# Fitting a minibinder to coenzyme PQQ synthesis D

How can a binder cover an oily surface while satisfying the charges scattered across it? That is the problem at this site on coenzyme PQQ synthesis D from Acidobacteriaceae, where nonpolar side chains lie among lysine, arginine, aspartate and stretches of loop backbone.

Target sequence: MNLDSVPRLSLGCRLHPGGEALLIPEGALNLKGPAREVLARLDGKRSIAEIAADLLGEFPGVPAELIQQDVLALLERMQQRGVIRYEP

Starting minibinder, 88 residues: SVAEEIVDRALEALREDSRREVRRSGVSEEEFERFLRELREEALALGREEGIEDELDETEFRLLIHLRVIKEFRKWLDRAVAAGAASS

Here is the predicted structure of the unmutated complex.
């Protein structure tokens, strides 16, 4: 997984409408910190770099590089848990 | 502390990246420094919220703080510019 990867939720996983949990086949995972914001932007169309830029899109004066590696690290942990997939 | 270091580095990055925009806005250096001091206290309070600082690893906490300080900065600057235009 790298900044050009295009992530999406794994089959059977959905973000709860209230935004506080990720629904998975085994039940629900509580979402804390920035995970909610990142997972809400997984659409299978945007790369990790584009997602990082969108998180800061209301503030164009701050470079997305500040958060790119942190977003990548978060998604790699989610991928290890089997809740996301990505295109190469 | 690690939390204070993370907050201070995020605010330093914000200060450097926003410096040109703040100067063009006409907002005084005193107002900007006061805002940053208040923002620091808010960011530290967020870090002390029960469960967040202990449940997030350093990368997740850093991402949380960066997103929060950037969002608050944009809100503050927009209000400060609007107030300056009205009052002069």
């Amino acid at each position: 997984m790298n900044l050009d990867s295009v992530p999406r939720l794994s089959l059977g996983c959905r973000l709860h409408p209230g935004g506080e949990a990720l629904l998975i086949p085994e039940g629900a995972l509580n979402l804390k910190g920035p995970a909610r914001e990142v997972l809400a932007r997984l659409d299978g169309k945007r790369s990790i770099a584009e997602i990082a830029a969108d998180l800061l899109g209301e503030f164009p004066g701050v470079p997305a590089e500040l958060i790119q590696q942190d977003v990548l690290a978060l998604l790699e942990r989610m991928q290890q848990r089997g809740v996301i997939r990505y295109e190469p | 502390s690690v939390a204070e270091e993370i907050v201070d580095r995020a605010l330093e990055a914000l200060r450097e990246d926003s410096r040109r925009e703040v100067r063009r806005s006409g907002v005084s250096e005193e107002e900007f420094e006061r805002f940053l001091r208040e923002l620091r206290e808010e960011a530290l309070a967020l870090g002390r919220e029960e469960g967040i600082e202990d449940e997030l690893d350093e990368t997740e906490f850093r991402l949380l703080i960066h997103l929060r300080v950037i969002k608050e900065f944009r809100k503050w600057l927009d209000r400060a510019v609007a107030a300056g235009a009205a009052s002069s």

Every structure and every effect on binding here comes from computation, not experiment. Each mutant is made from the best design so far, called the reference, and compared with it. Mutations always belong to the binder, which meets the target mainly through its third helix.

## 1. D57A/L63V

Q: On binder helix 3, D57 forms a salt bridge with target R77, and L63 sits against target P34, I67, D70 and V71. Does D57A/L63V give better affinity than the reference has?

A: No, predicted affinity is poorer, and no reliable binding pose emerges. Either the lost charge or the shorter nonpolar side chain could be responsible.

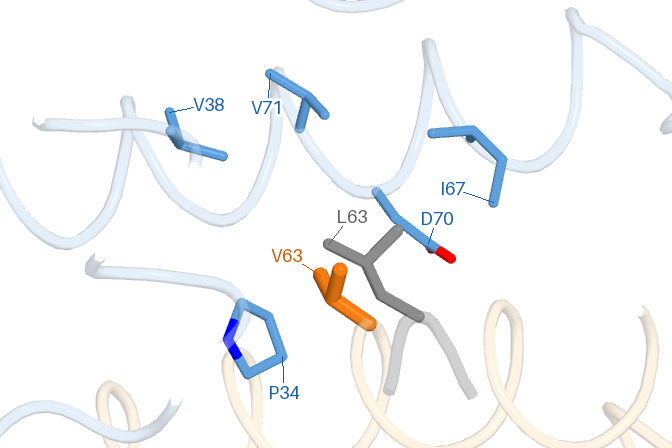
L63V is shown near target P34, I67, D70 and V71, with the old side chain gray, the new one orange and target residues blue. Throughout, dashed lines are the polar contacts of just the one model drawn; some don't hold up in repeat predictions, and the text doesn't count them.

## 2. D57W/K71F

Q: Binder D57 pairs with target R77, while binder K71, farther along helix 3, touches target F59. Could D57W/K71F cost the binder some grip?

A: Yes, the predicted grip loosens. With two charges exchanged for bulky rings, the binder cannot be placed with confidence, so contacts offer no explanation.

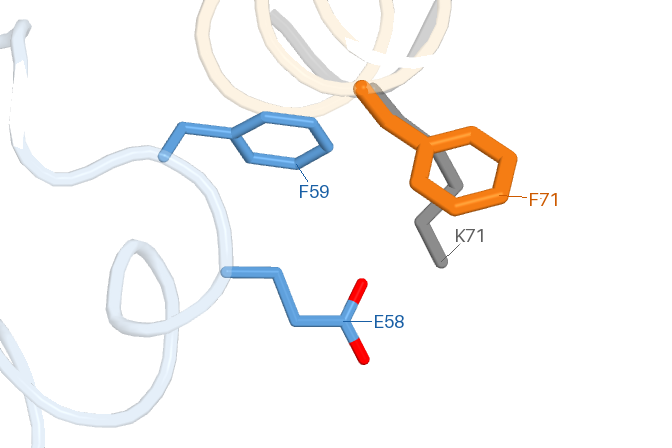
K71F appears beside target E58 and F59, with the mutant laid onto the reference pose.

## 3. E55Q/L63V

Q: Binder E55, on helix 3, makes a salt bridge to target K32, and binder L63 meets the patch around target I67. Please excuse the basic question, but what does E55Q/L63V do to affinity?

A: It reduces predicted affinity and leaves the pose uncertain. Neutral glutamine cannot keep the salt bridge, and valine has less reach than leucine; both may matter.

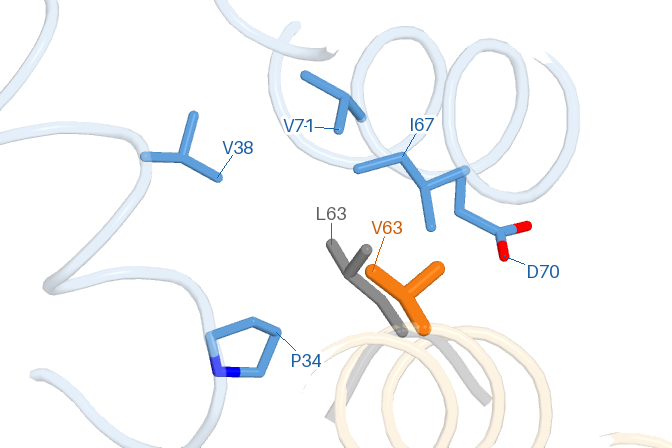
L63V is drawn near target P34, I67 and V71, with the mutant overlaid on the reference pose.

## 4. D17F/L63Y

Q: Binder D17, on helix 1, touches target P63, while binder L63 lies against target P34, I67, D70 and V71. Does D17F/L63Y improve affinity?

A: No, computed affinity is poorer, with no dependable pose. Tyrosine may be too large for leucine's place, though its effect cannot be separated from that of D17F.

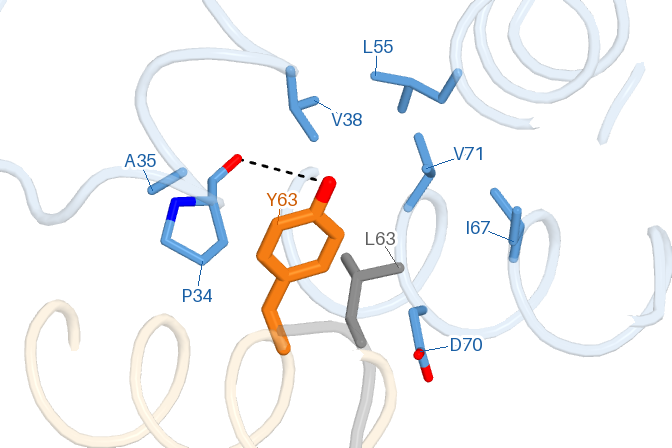
L63Y is shown among target P34, A35, I67, D70 and V71.

## 5. L64H

Q: Binder L64, on helix 3, rests against G33 in a target loop. Could L64H weaken the binder's hold?

A: No, the predicted hold becomes far tighter, and L64H becomes the reference. Histidine touches both target G33 and P34. Elsewhere, binder E50 and G51 gain backbone hydrogen bonds to target K32, and binder D54 gains a salt bridge to target R81. The bridges from binder E55 to target K32 and binder D57 to target R77 disappear. A compact, polar ring plausibly suits this glycine-proline stretch and lets the surrounding interface settle differently.

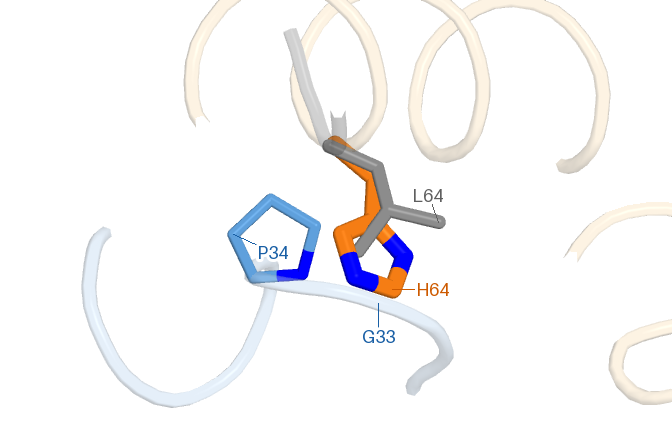
L64H is shown beside target G33 and P34.

## 6. G51M/H64F

Q: G51, in a binder loop, makes a backbone hydrogen bond to target K32, and binder H64 covers target G33 and P34. What does G51M/H64F do to affinity?

A: It sharply reduces predicted affinity, and no trustworthy pose remains. Methionine may restrict a loop that needs glycine's flexibility, or phenylalanine may be a poor substitute for histidine's smaller, polar ring.

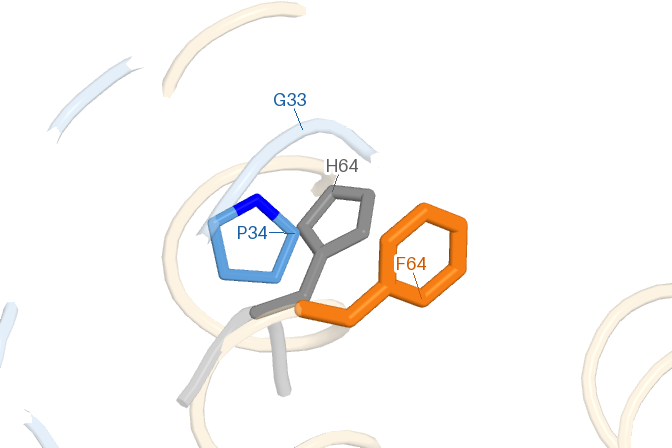
H64F is shown beside target G33 and P34.

## 7. L56V/L63V

Q: Binder L56, on helix 3, now contacts target L29, M78 and R81, while binder L63 keeps its patch around target I67. Does L56V/L63V bind better than the reference?

A: No, it is predicted to bind far worse, and its placement is uncertain. Valine is shorter than leucine and less favorable in helices, so packing could suffer at either position.

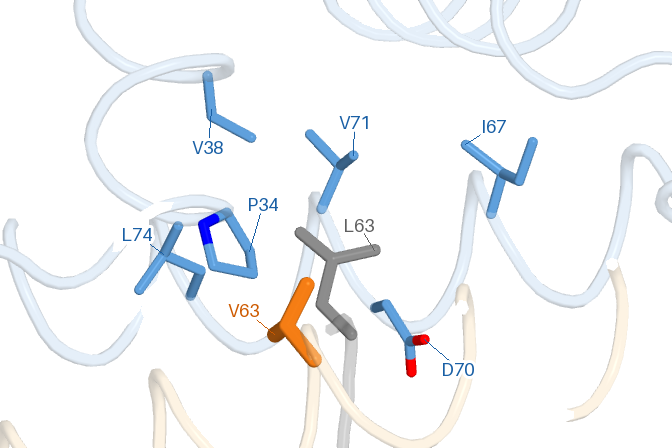
L63V appears with target P34, I67, V71 and L74.

## 8. L56F

Q: Binder L56 nestles against target L29, M78 and R81. Could L56F cost some grip?

A: Yes, the modelled grip loosens greatly. The ring keeps target M78 and R81 but touches target L74 and R77 instead of L29. Binder D54 loses its bridge to target R81, and binder D57 loses contact with target K32. The larger side chain seems to fit at its neighbors' expense.

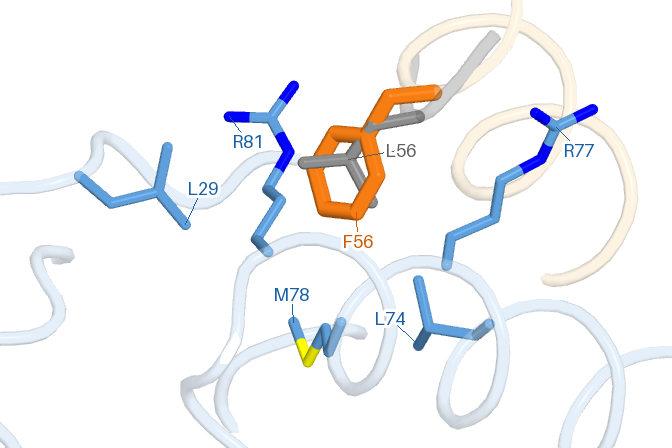
L56F is shown among target L29, L74, R77, M78 and R81.

## 9. T59D

Q: Binder T59, on helix 3, touches target A73 and R77. What happens to affinity with T59D?

A: Predicted affinity stays about the same, so the mutation is not kept. Aspartate contacts target L74 and forms a salt bridge with target R77. Binder L56 also reaches that arginine, while binder R74 loses target V62. The new charge pair may only repay the cost of shedding water.

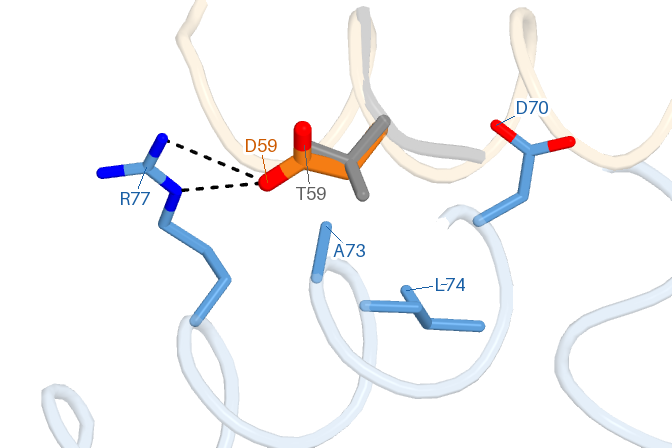
T59D is drawn with target D70, A73, L74 and R77.

## 10. L63V/R74L

Q: Binder L63 meets the patch around target I67, and binder R74, later in helix 3, leans on target F59 and V62. Does L63V/R74L give better affinity?

A: No, expected affinity is far poorer, without a reliable pose. Every mutant containing L63V has fared worse, which casts suspicion on valine, although a second mutation always accompanies it.

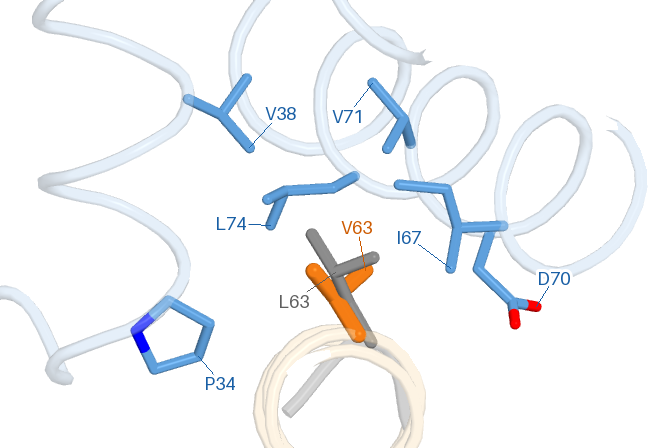
L63V is shown near target P34, I67, D70 and V71.

## 11. D54A/L63I

Q: D54, in a binder loop, pairs with target R81, while binder L63 contacts target P34, I67, D70 and V71. Could D54A/L63I loosen the grip?

A: Yes, the predicted grip is far weaker and the pose unresolved. Alanine cannot form the salt bridge, and isoleucine, though the same size as leucine, branches closer to the backbone. Either change could explain the loss.

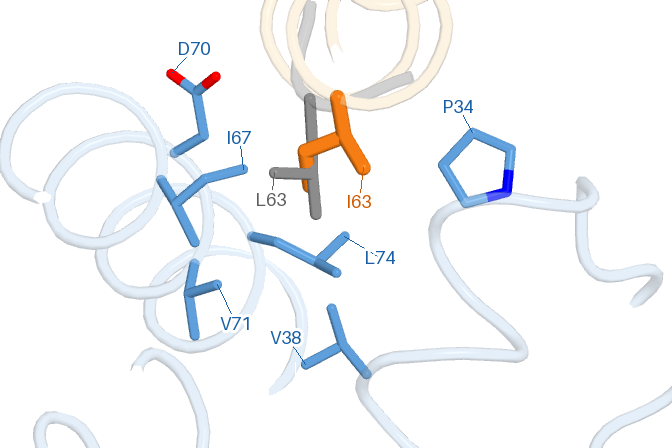
L63I appears among target P34, I67, V71 and L74.

## 12. L63K

Q: Binder L63 touches target D70 as well as the nonpolar target residues P34, I67 and V71. A basic question, perhaps, but what does L63K do to affinity?

A: It greatly reduces computed affinity, and no convincing pose is found. Here the loss belongs to position 63 alone. Despite the nearby aspartate, this patch probably favors leucine's shape and oiliness over a buried charge.

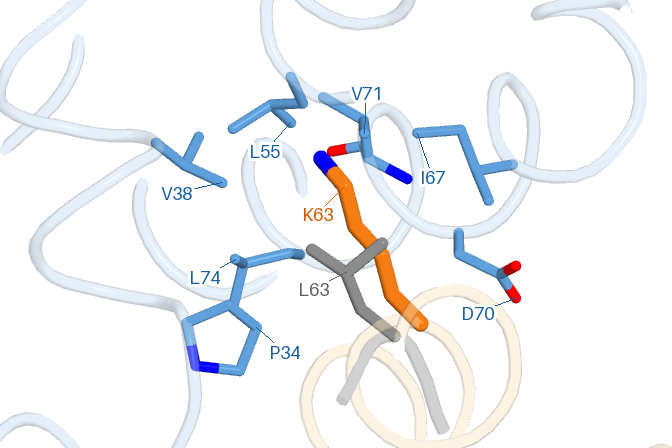
L63K is shown near target P34, I67, D70 and V71, with the mutant laid onto the reference pose.

## 13. L56I/R74F

Q: Binder L56 contacts target L29, M78 and R81, and binder R74 contacts target F59 and V62. Does L56I/R74F improve on the reference's affinity?

A: No, predicted affinity is much poorer. Isoleucine touches target R77 and R81 but misses L29 and M78, while phenylalanine retains only target V62. Lost nonpolar packing at either position is a likely cause.

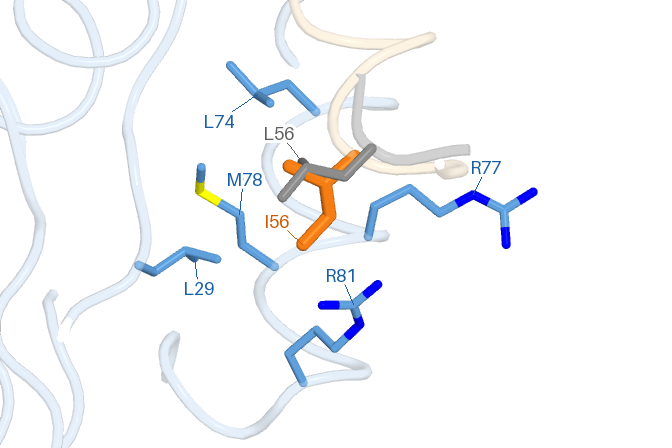
L56I is drawn with target L29, R77, M78 and R81.

## 14. E60Q/A85E

Q: On binder helix 3, E60 hydrogen-bonds to the backbone of target K32 and touches target K32 and A35, while A85 has no lasting target contact. Could E60Q/A85E cost any grip?

A: No, the modelled grip stays about as before, and the reference stands. Glutamine preserves the contacts, and binder E85 makes no steady ones. A hydrogen bond to backbone apparently needs no charge here.

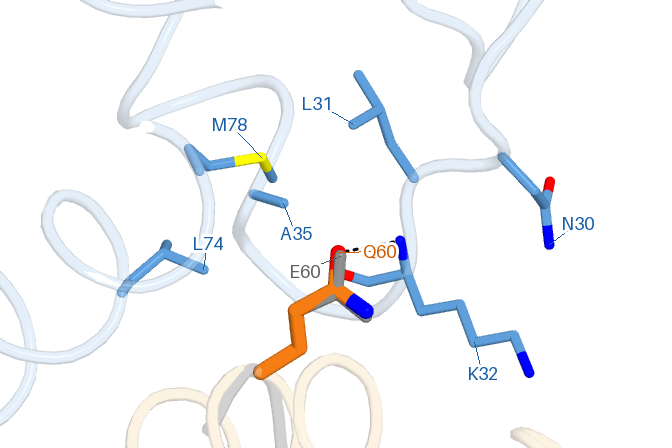
E60Q is shown near target L31, K32 and A35.

## 15. L56H

Q: Binder L56 lies against target L29, M78 and R81. What does L56H do to affinity?

A: It lowers predicted affinity steeply. Histidine touches only target R77, and the pose shifts. Binder E50 and G51 lose their hydrogen bonds to target K32, and binder D54 loses its bridge to target R81. New contacts, including a salt bridge from binder R62 to target D70, do not compensate. Leucine's fit appears to anchor this end of the interface.

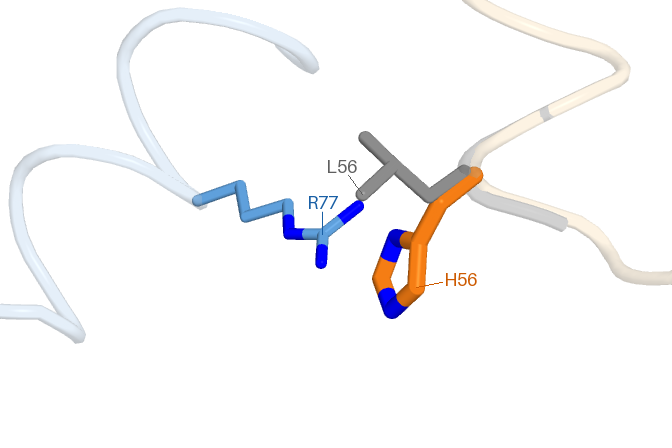
L56H appears beside target R77, with the old binder laid onto the new pose.

## 16. S25R/I70Y

Q: Binder S25, on helix 1, has no steady target contact, while binder I70, on helix 3, touches target V62 and L66. Does S25R/I70Y give better affinity?

A: Yes, predicted affinity is better, and both mutations join L64H in the reference. Tyrosine keeps the old contacts and adds target P63. Binder L56, H66 and L67 gain contacts with target R77, L66 and F59, respectively, while binder T59, H66 and R74 lose packing against target R77, D70 and F59. Binder R25 has no lasting target partner, so the ring's broader coverage is the likelier cause, but neither mutation is tested alone.

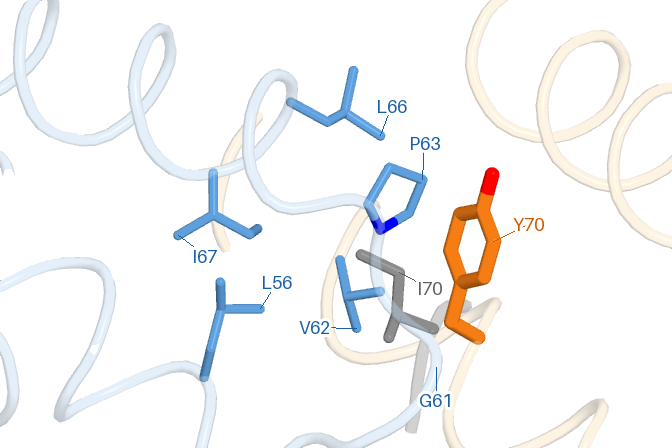
I70Y is shown among target G61, V62, P63 and L66.

## 17. E31A/E60M

Q: Binder E31, on helix 2, makes no persistent target contact, and binder E60 hydrogen-bonds to the backbone of target K32. Could E31A/E60M weaken the hold?

A: No, the predicted hold is about the same, and neither mutation is kept. Methionine gives up the hydrogen bond but lies against target L31, K32 and A35. Added packing, here and elsewhere, may offset the lost bond.

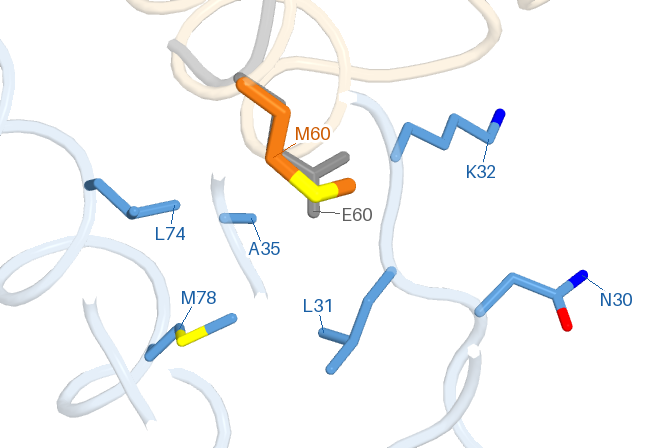
E60M is drawn with target L31, K32 and A35.

## 18. A45R/E60M

Q: Binder A45, on helix 2, lacks a steady target partner, while binder E60 meets target K32 and A35. What does A45R/E60M do to affinity?

A: It leaves computed affinity roughly unchanged, and the reference stays. Methionine again touches target L31, K32 and A35. A similar result with a different companion mutation suggests that packing can replace the hydrogen bond here.

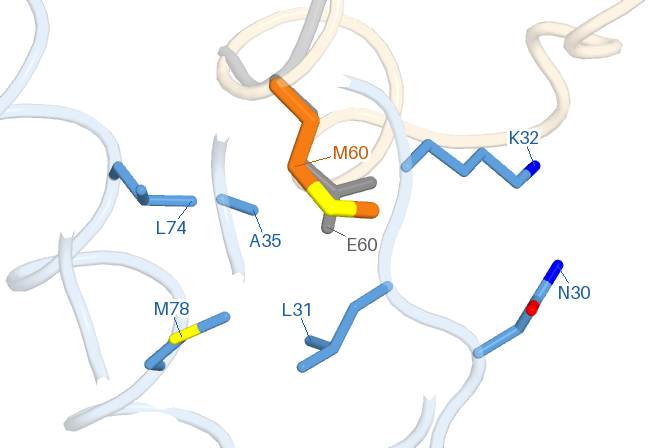
E60M appears near target L31, K32, A35 and M78.

## What this target wants from a binder

The best design overall is S25R/L64H/I70Y, predicted to bind far better than the start and modelled with a confident interface.

Final sequence: SVAEEIVDRALEALREDSRREVRRRGVSEEEFERFLRELREEALALGREEGIEDELDETEFRLHIHLRVYKEFRKWLDRAVAAGAASS

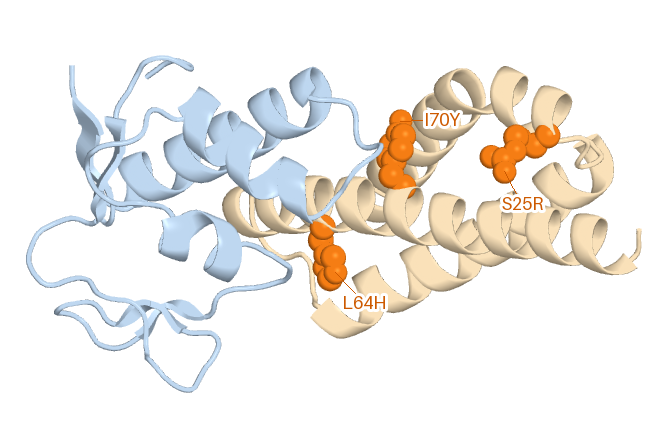
The whole final complex is shown with the target pale blue, the binder pale orange and the side chains that differ from the start as orange spheres.

The predictions favor a helix anchored by two leucines: binder L56 against target L29, R77, M78 and R81, and binder L63 against target P34, I67, D70 and V71. Shape seems to matter as well as oiliness. Phenylalanine or histidine at 56, or lysine at 63, is enough to cause a large predicted loss. Valine or isoleucine at either position and tyrosine at 63 also look best avoided, though that evidence comes from paired mutations.

Against the target's loops, the predictions favor particular rings. Histidine at binder position 64, over target G33 and P34, gives the clearest gain. Tyrosine at binder position 70, over target V62, P63 and L66, is favored in company with S25R.

The favored designs also keep backbone hydrogen bonds from binder E50 and G51 to target K32, and a salt bridge from binder D54 to target R81, which argues for preserving the loop's glycine and aspartate. Binder positions 59 and 60 are more forgiving: the first accepts threonine or aspartate, and the second glutamate, glutamine or methionine. An added salt bridge does not by itself promise better predicted affinity, so the fit of the leucines and the histidine comes first.